# Swapping nanobody residues against an ArsR-type protein

The target was an ArsR-type helix-turn-helix domain-containing protein from Halobacteriales.

Target sequence: MSKSGYTRWNCSDPLTHETRASIYEFVERSPGAYLSEICSAVDVTLTTTRYHLDVLEDESRVTRVNVRGKRRYYPGYDDEVHLIAALDDEGTASVLATLAELDEASGGQLADELDRDASTISHHLARLERVGLVERERDGRRVVNRVDPDTRERIEDVSSS

Starting nanobody: EVQLVESGGGLVQPGGSLRLSCAASDYTVSRSRNGWYRQAPGKGREFVAAIIYLGFTYYADSVKGRFTISRDNSKNTVYLQMNSLRAEDTAVYYCAALDYSDPPKYYWGQGTQVTVSS

Here is the predicted structure of the unmutated complex.
Amino acid sequence: MSKSGYTRWNCSDPLTHETRASIYEFVERSPGAYLSEICSAVDVTLTTTRYHLDVLEDESRVTRVNVRGKRRYYPGYDDEVHLIAALDDEGTASVLATLAELDEASGGQLADELDRDASTISHHLARLERVGLVERERDGRRVVNRVDPDTRERIEDVSSS
Amino acid sequence: EVQLVESGGGLVQPGGSLRLSCAASDYTVSRSRNGWYRQAPGKGREFVAAIIYLGFTYYADSVKGRFTISRDNSKNTVYLQMNSLRAEDTAVYYCAALDYSDPPKYYWGQGTQVTVSS
């Protein structure tokens, strides 16, 4: 039934679709799985796999993380999943740890400290900010970054162990 | 070559405890994701627990509060303390290590049987 022109709907429940359920089950059993691993495990095309993962992400059943141009998937969609995903990657984990130690830093400072490309650090910071793990603060002509207070406390607790 | 050797499995009553160990060789446990997976009869292998960068841990919902993963870097060993065991925990438990190469490479132990039975 179309009302305001065009209505999009799915004829089947996302998790009752046989292929989509198999994809979700694999992600649940293999948190942080790469798109290529999921595709191989369920034996369907890359395009089909990506389509179903996009549906699952839209319904908050999985969280997608892009790392070095590769997609990784975690079951669920909450603050804990975002922190786990960030710490399950050396690049973003290093940014978080270094930023927590420095209290605040610009992207350039982090790039120098970590001996990494500025564009790579910028990409990590944007992702971390989007999920609430990093906050930006404008200091006149510069943008400085800080770890979210709750996240900082958790990192400091582990580091003091 | 990388080797992971599990030990500590066995038969226990419901509510009991077991501690699994995973000794690694030619692989440094402190520098990567280490985890435990399990496979029950007729089911696929499923995630149980992981310890990752900075020593953070995370768990499958079914084992939260009952299982604890830990790491002893001086012994290059990962542990899984399993408390309040239930019949549903019966499975072969596998130690795993993830090398973050591209494509990622997983290393698996041989597995150790855990049976929870009255």

The site combined nonpolar helix residues (L83, I84, L87, A93, A97, I155), a patch around P31 and Y34, and charged residues including E37, R72 and D88. Numbering runs sequentially along each chain rather than following an antibody scheme, and every swap was in the nanobody.

All structures and outcomes here are computed predictions, untested by experiment.

## Round 1: L54A and Y100E

L54 in CDR2 rested against target A97, while Y100 in CDR3 grazed target R72 and D88. Predicted binding fell sharply from the starting design, and no reliable complex emerged. Alanine may have given up useful hydrophobic contact, or glutamate may have repelled D88.

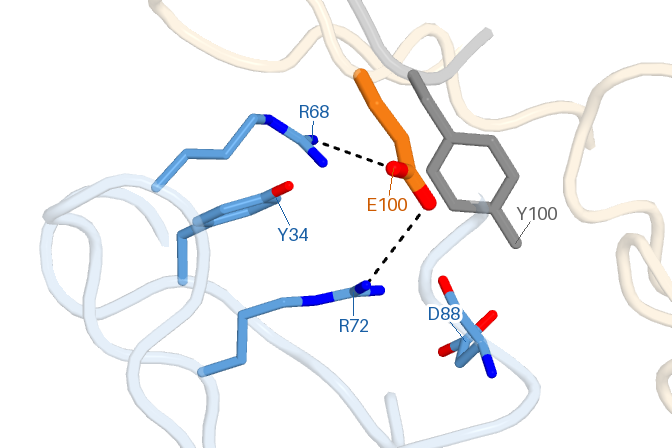
Y100E near target Y34, R68, R72 and D88, with the old side chain gray, the new one orange and target residues blue. In every panel, a dashed line is a polar contact in that particular model; the text goes by what most predictions agree on, which may be fewer bonds.

## Round 2: F56W and T57D

In CDR2, F56 lay against target L83, L87, R154, I155 and V158; T57 had no lasting contact. The variant was predicted to bind far less strongly and could not be placed confidently. Tryptophan may have been too bulky, though the added charge could also have hurt.

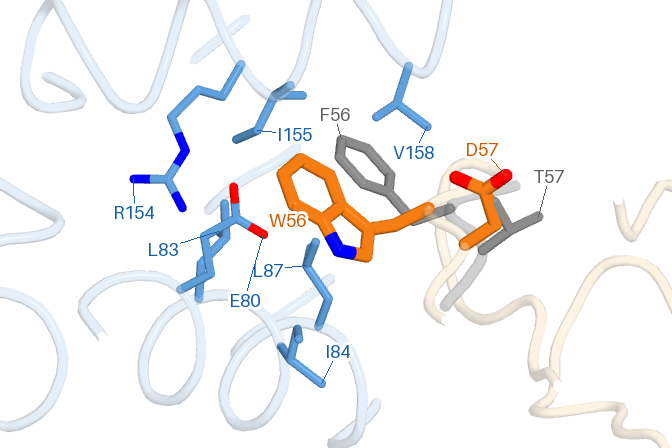
F56W and T57D near target L83, L87, I155 and V158.

## Round 3: Y100H and S101Q

Y100 only brushed target R72 and D88, and its neighbor S101 made no steady contact. Once both swaps were in, predicted affinity was higher, making this the running best. H100 hydrogen-bonded to the backbone of target D88, while Q101 stayed free. Nanobody D102 and P104 also gained packing against target K70 and E37, respectively. The hydrogen bond was a plausible cause, though neither swap was tried alone.

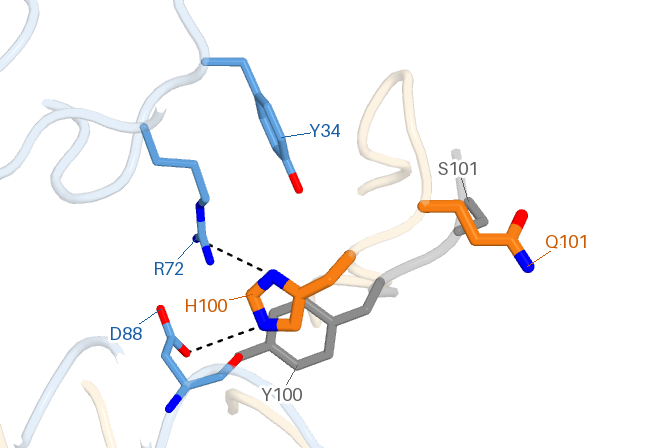
Y100H and S101Q near target Y34, R72 and D88.

## Round 4: F56I

F56 spanned the target patch formed by L83, L87, R154, I155 and V158. Modelled binding went down. Isoleucine reached only L87 and V158, and the new D102 and P104 packing disappeared. A smaller, branched side chain apparently covered this surface less well than a flat ring.

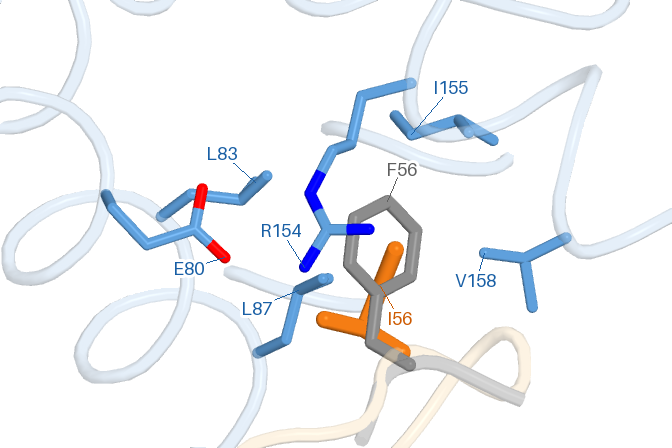
F56I beside target L83, L87, I155 and V158.

## Round 5: R31K

R31 in CDR1 barely reached target E90. The variant was expected to bind about as strongly, and the running best stood. Lysine kept the charge but made no steady contact, suggesting a peripheral position. The D102 and P104 packing vanished here too, at little apparent cost.

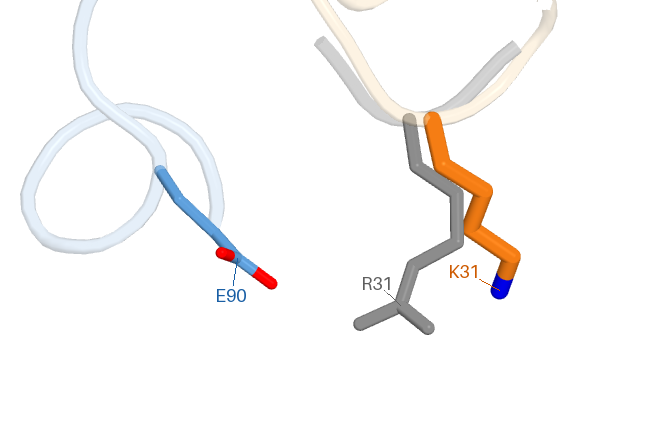
R31K near target E90.

## Round 6: I52L

I52 in CDR2 sat against target I84, L87 and D88. With leucine in place, computed affinity was higher, and this became the running best. L52 touched the same residues, and the D102 and P104 packing dropped out, so the contacts did not explain the gain. Moving the branch away from the backbone may have eased the fit.

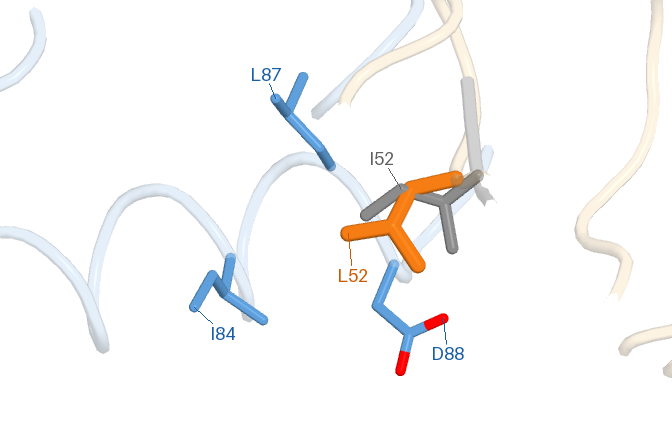
I52L against target I84, L87 and D88.

## Round 7: Y53L

Y53 in CDR2 lay along target L87, D88, D89, E90 and A93, with a backbone-to-backbone hydrogen bond to L87. Predicted binding dropped steeply. Leucine kept only A93, and nanobody Y58 lost target P31. The ring probably supplied broad contact while holding the backbone in position to bond.

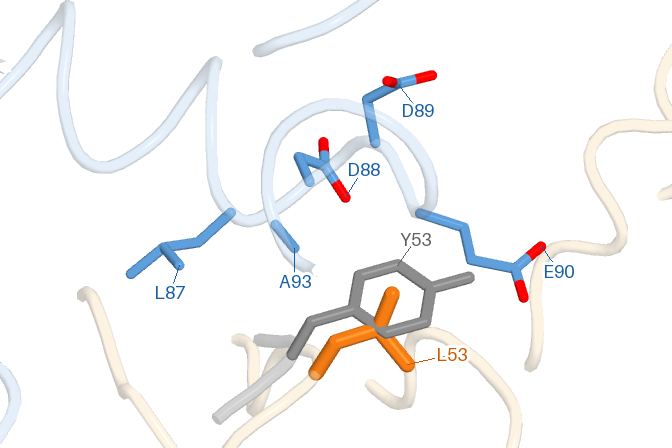
Y53L beside target L87, D88, E90 and A93.

## Round 8: R33K, L52H, G55W and L98Y

R33 in CDR1 formed a salt bridge with target D88, and L52 touched target I84, L87 and D88. G55 and L98 skimmed target V158 and R72, respectively. This variant was predicted to bind much more weakly, with no dependable binding geometry. Polar histidine against a greasy patch was one suspect, and the added bulk at 55 and 98 another.

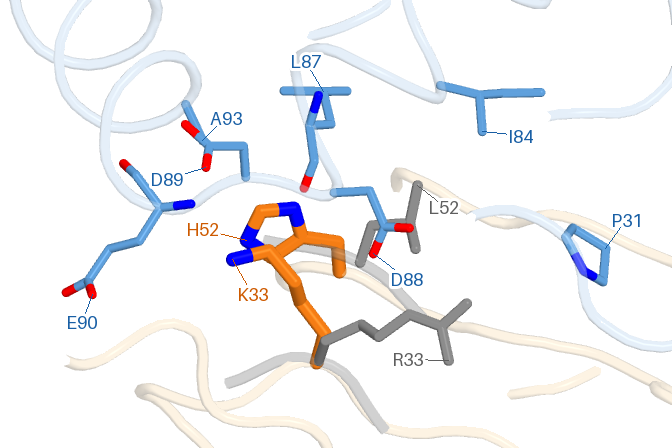
Overlay of R33K and L52H near target I84, L87 and D88.

## Round 9: G55N and H100Q

G55 lightly touched target V158, while H100 hydrogen-bonded to target Y34 and the D88 backbone. After both swaps, predicted affinity was higher, and the pair entered the running best. N55 still only grazed V158, but Q100 bonded to the backbones of D88 and E90. Its flexible amide may have suited those groups, though N55 could have contributed.

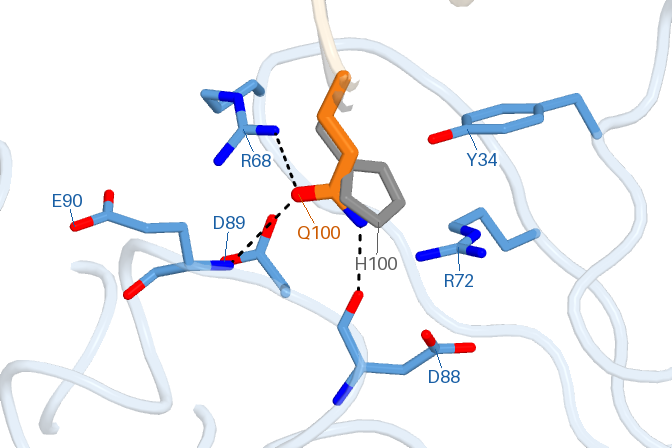
H100Q near target Y34, D88 and E90.

## Round 10: T28D, Q100Y, Q101S and Y106D

T28 and Q101 had no steady partners. Q100 bonded to the target backbone at D88 and E90, and Y106 in CDR3 packed against and hydrogen-bonded to target E37. Computed binding went down a long way. Y100 merely leaned on D88, nanobody R33 lost its packing there, and D28, S101 and D106 made no lasting contacts. Lost hydrogen bonds and an acid near E37 were both plausible causes.

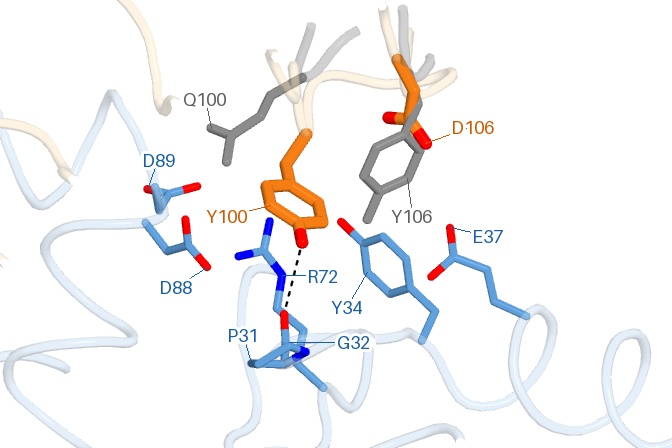
Q100Y and Y106D near target Y34, E37 and D88.

## Round 11: V29L, R33V, T57A and Y106H

V29 and T57 made no steady contact. R33 paired with target D88 but sat near the like-charged target R72, and Y106 bonded to target E37. The variant was predicted to bind more strongly and became the running best.

V33 still packed on D88, H106 only brushed Y34 and E37, and L29 and A57 stayed off the target. Nanobody Q100 lost its E90 bond and gained one from its own backbone to target R68. Relief of repulsion from R72 may have outweighed the lost salt bridge, but no swap was isolated.

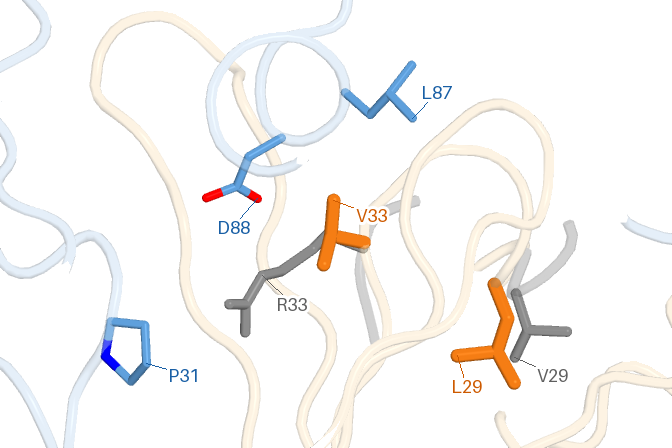
R33V and V29L with target P31, L87 and D88.

## Round 12: Y53I

Y53 still covered target L87 through E90 and A93, with its backbone bond to L87. With isoleucine there, expected affinity was far lower, and no trustworthy complex formed. As with leucine, hydrophobicity alone seemed unable to replace tyrosine.

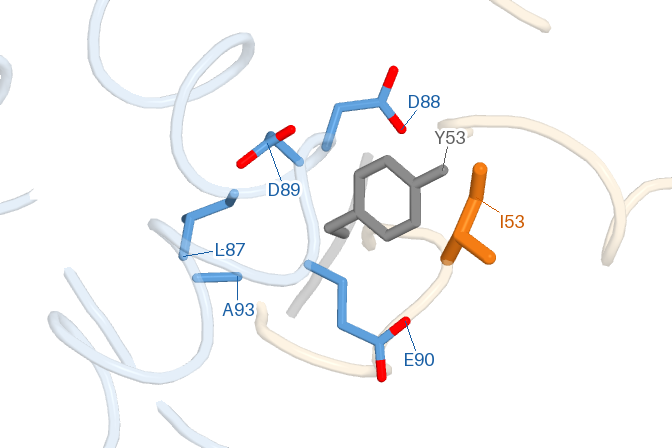
Y53I near target L87, D88, E90 and A93.

## Round 13: Y53L and Q100H

Y53 held the target stretch around L87, and Q100's backbone bonded to target R68. Predicted binding fell heavily, and the nanobody docked differently. L53 touched I84, while H100 packed against target S30, G32, A33 and E37 and hydrogen-bonded to P31, E37 and R72. Those contacts evidently did not compensate. Y53L was the likelier culprit, having already hurt alone.

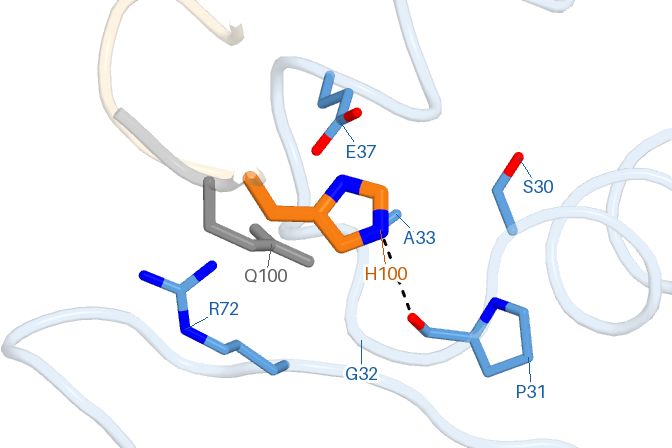
Overlay for Q100H near target S30, P31, E37 and R72.

## Round 14: F56Q

F56 rested on target L83, L87 and V158. The glutamine variant was modelled as binding far less strongly. Q56 found no steady partner and the nanobody shifted position, suggesting that a polar amide could not anchor it on this hydrophobic surface.

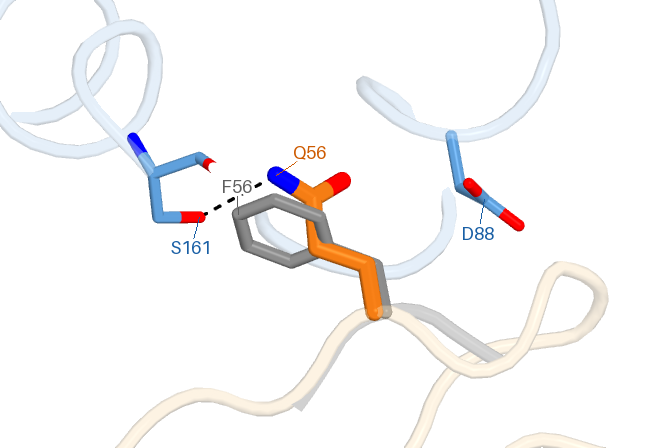
Overlay for F56Q with target D88 and S161.

## Round 15: V33N, N55Q, F56D and H106T

V33 touched target D88, and F56 covered target L83, L87 and V158. N55 grazed target V158, and H106 grazed target Y34 and E37. Once these swaps were in, predicted affinity was much lower, without a credible docking. Putting aspartate's charge on the nonpolar patch was a likely problem, although the other swaps may have added to it.

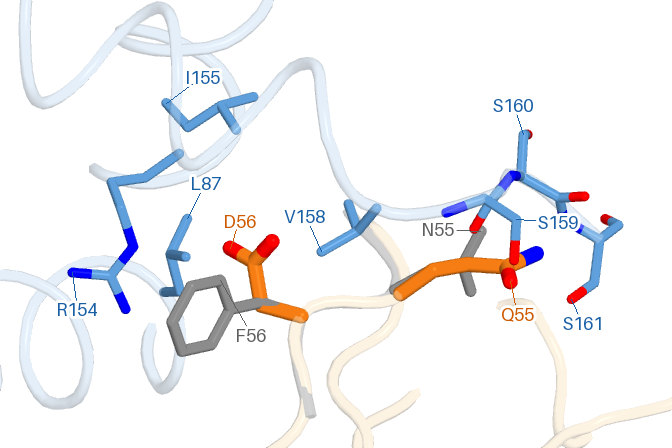
Overlay of F56D and N55Q near target L87, I155 and V158.

## Round 16: T28D and Q100Y

T28 had no regular contact, and Q100 bonded through its backbone to target R68. Computed binding plunged, leaving no reliable arrangement. Tyrosine may have disturbed the loop, but the starting design had tolerated it, and T28D accompanied it both here and in round 10, so the cause stayed unresolved.

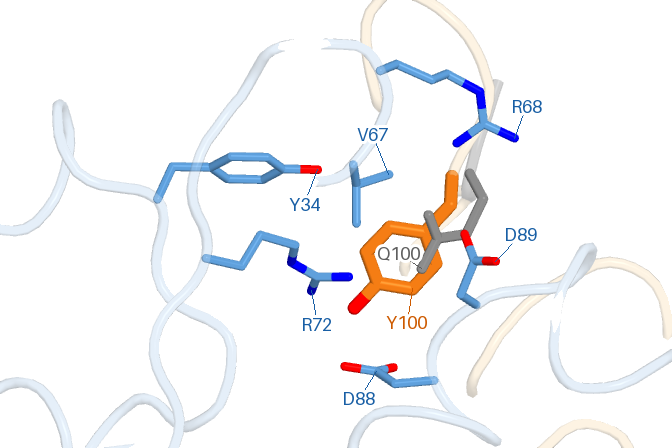
Overlay of Q100Y near target Y34, R68 and D88.

## Round 17: N55L and F56V

N55 sat at the edge of target V158, while F56 contacted target L83, L87 and V158. The variant was expected to bind far more weakly, and its placement was uncertain. Valine was probably too short, consistent with isoleucine's shortfall, though N55L was never tried separately.

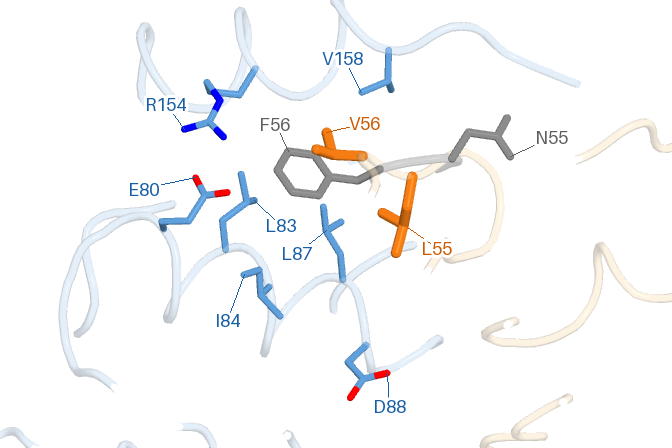
Overlay of F56V and N55L near target L83, L87 and V158.

## Round 18: L54F, N55S, F56M and Y58S

L54 packed against target L87, A97 and I155, and N55 brushed target V158. F56 covered target L83, L87 and V158, and Y58 lay on target P31 and I84. With this set installed, predicted affinity was far lower, and no convincing complex appeared. Losing both rings while enlarging position 54 probably spoiled CDR2's fit.

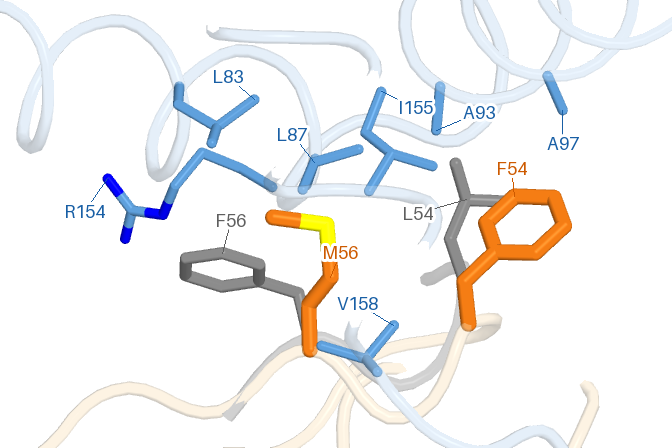
Overlay of F56M and L54F near target L83, L87, A97 and I155.

## The final design and the target's preferences

The round 11 design was best overall, with a confidently modelled interface and much stronger predicted binding than the start. It carried V29L, R33V, I52L, G55N, T57A, Y100Q, S101Q and Y106H.

Final nanobody: EVQLVESGGGLVQPGGSLRLSCAASDYTLSRSVNGWYRQAPGKGREFVAAILYLNFAYYADSVKGRFTISRDNSKNTVYLQMNSLRAEDTAVYYCAALDQQDPPKHYWGQGTQVTVSS

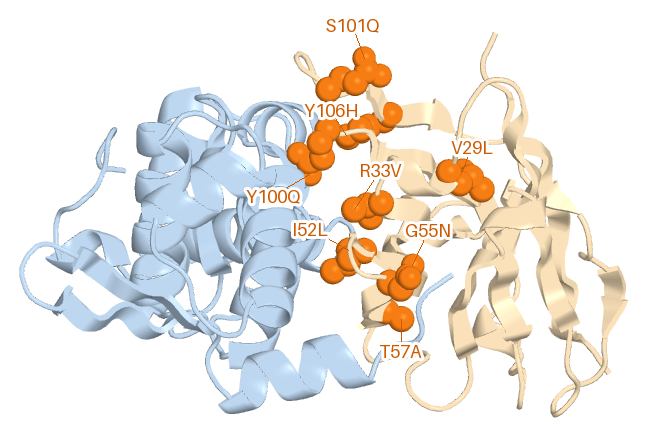
The final complex, with the target pale blue, the nanobody pale orange and side chains that differ from the start as orange spheres.

The predictions favored a hydrophobic CDR2 wrapped around target L87. Single swaps supported leucine at 52, tyrosine at 53 and phenylalanine at 56. L54 and Y58 extended that surface, though they were changed only alongside other residues. Unaltered framework residues R45, E46 and F47 held target R29, with F47 also on P31, while nanobody P104 rested on target Y34.

At the polar edge, the predictions favored designs with glutamine at 100 and a small, neutral valine at 33, both introduced with other swaps. Neither the salt bridge to target D88 nor the hydrogen bond to E37 appeared essential. The clearest things to avoid were aliphatic replacements for Y53 and smaller or polar replacements for F56.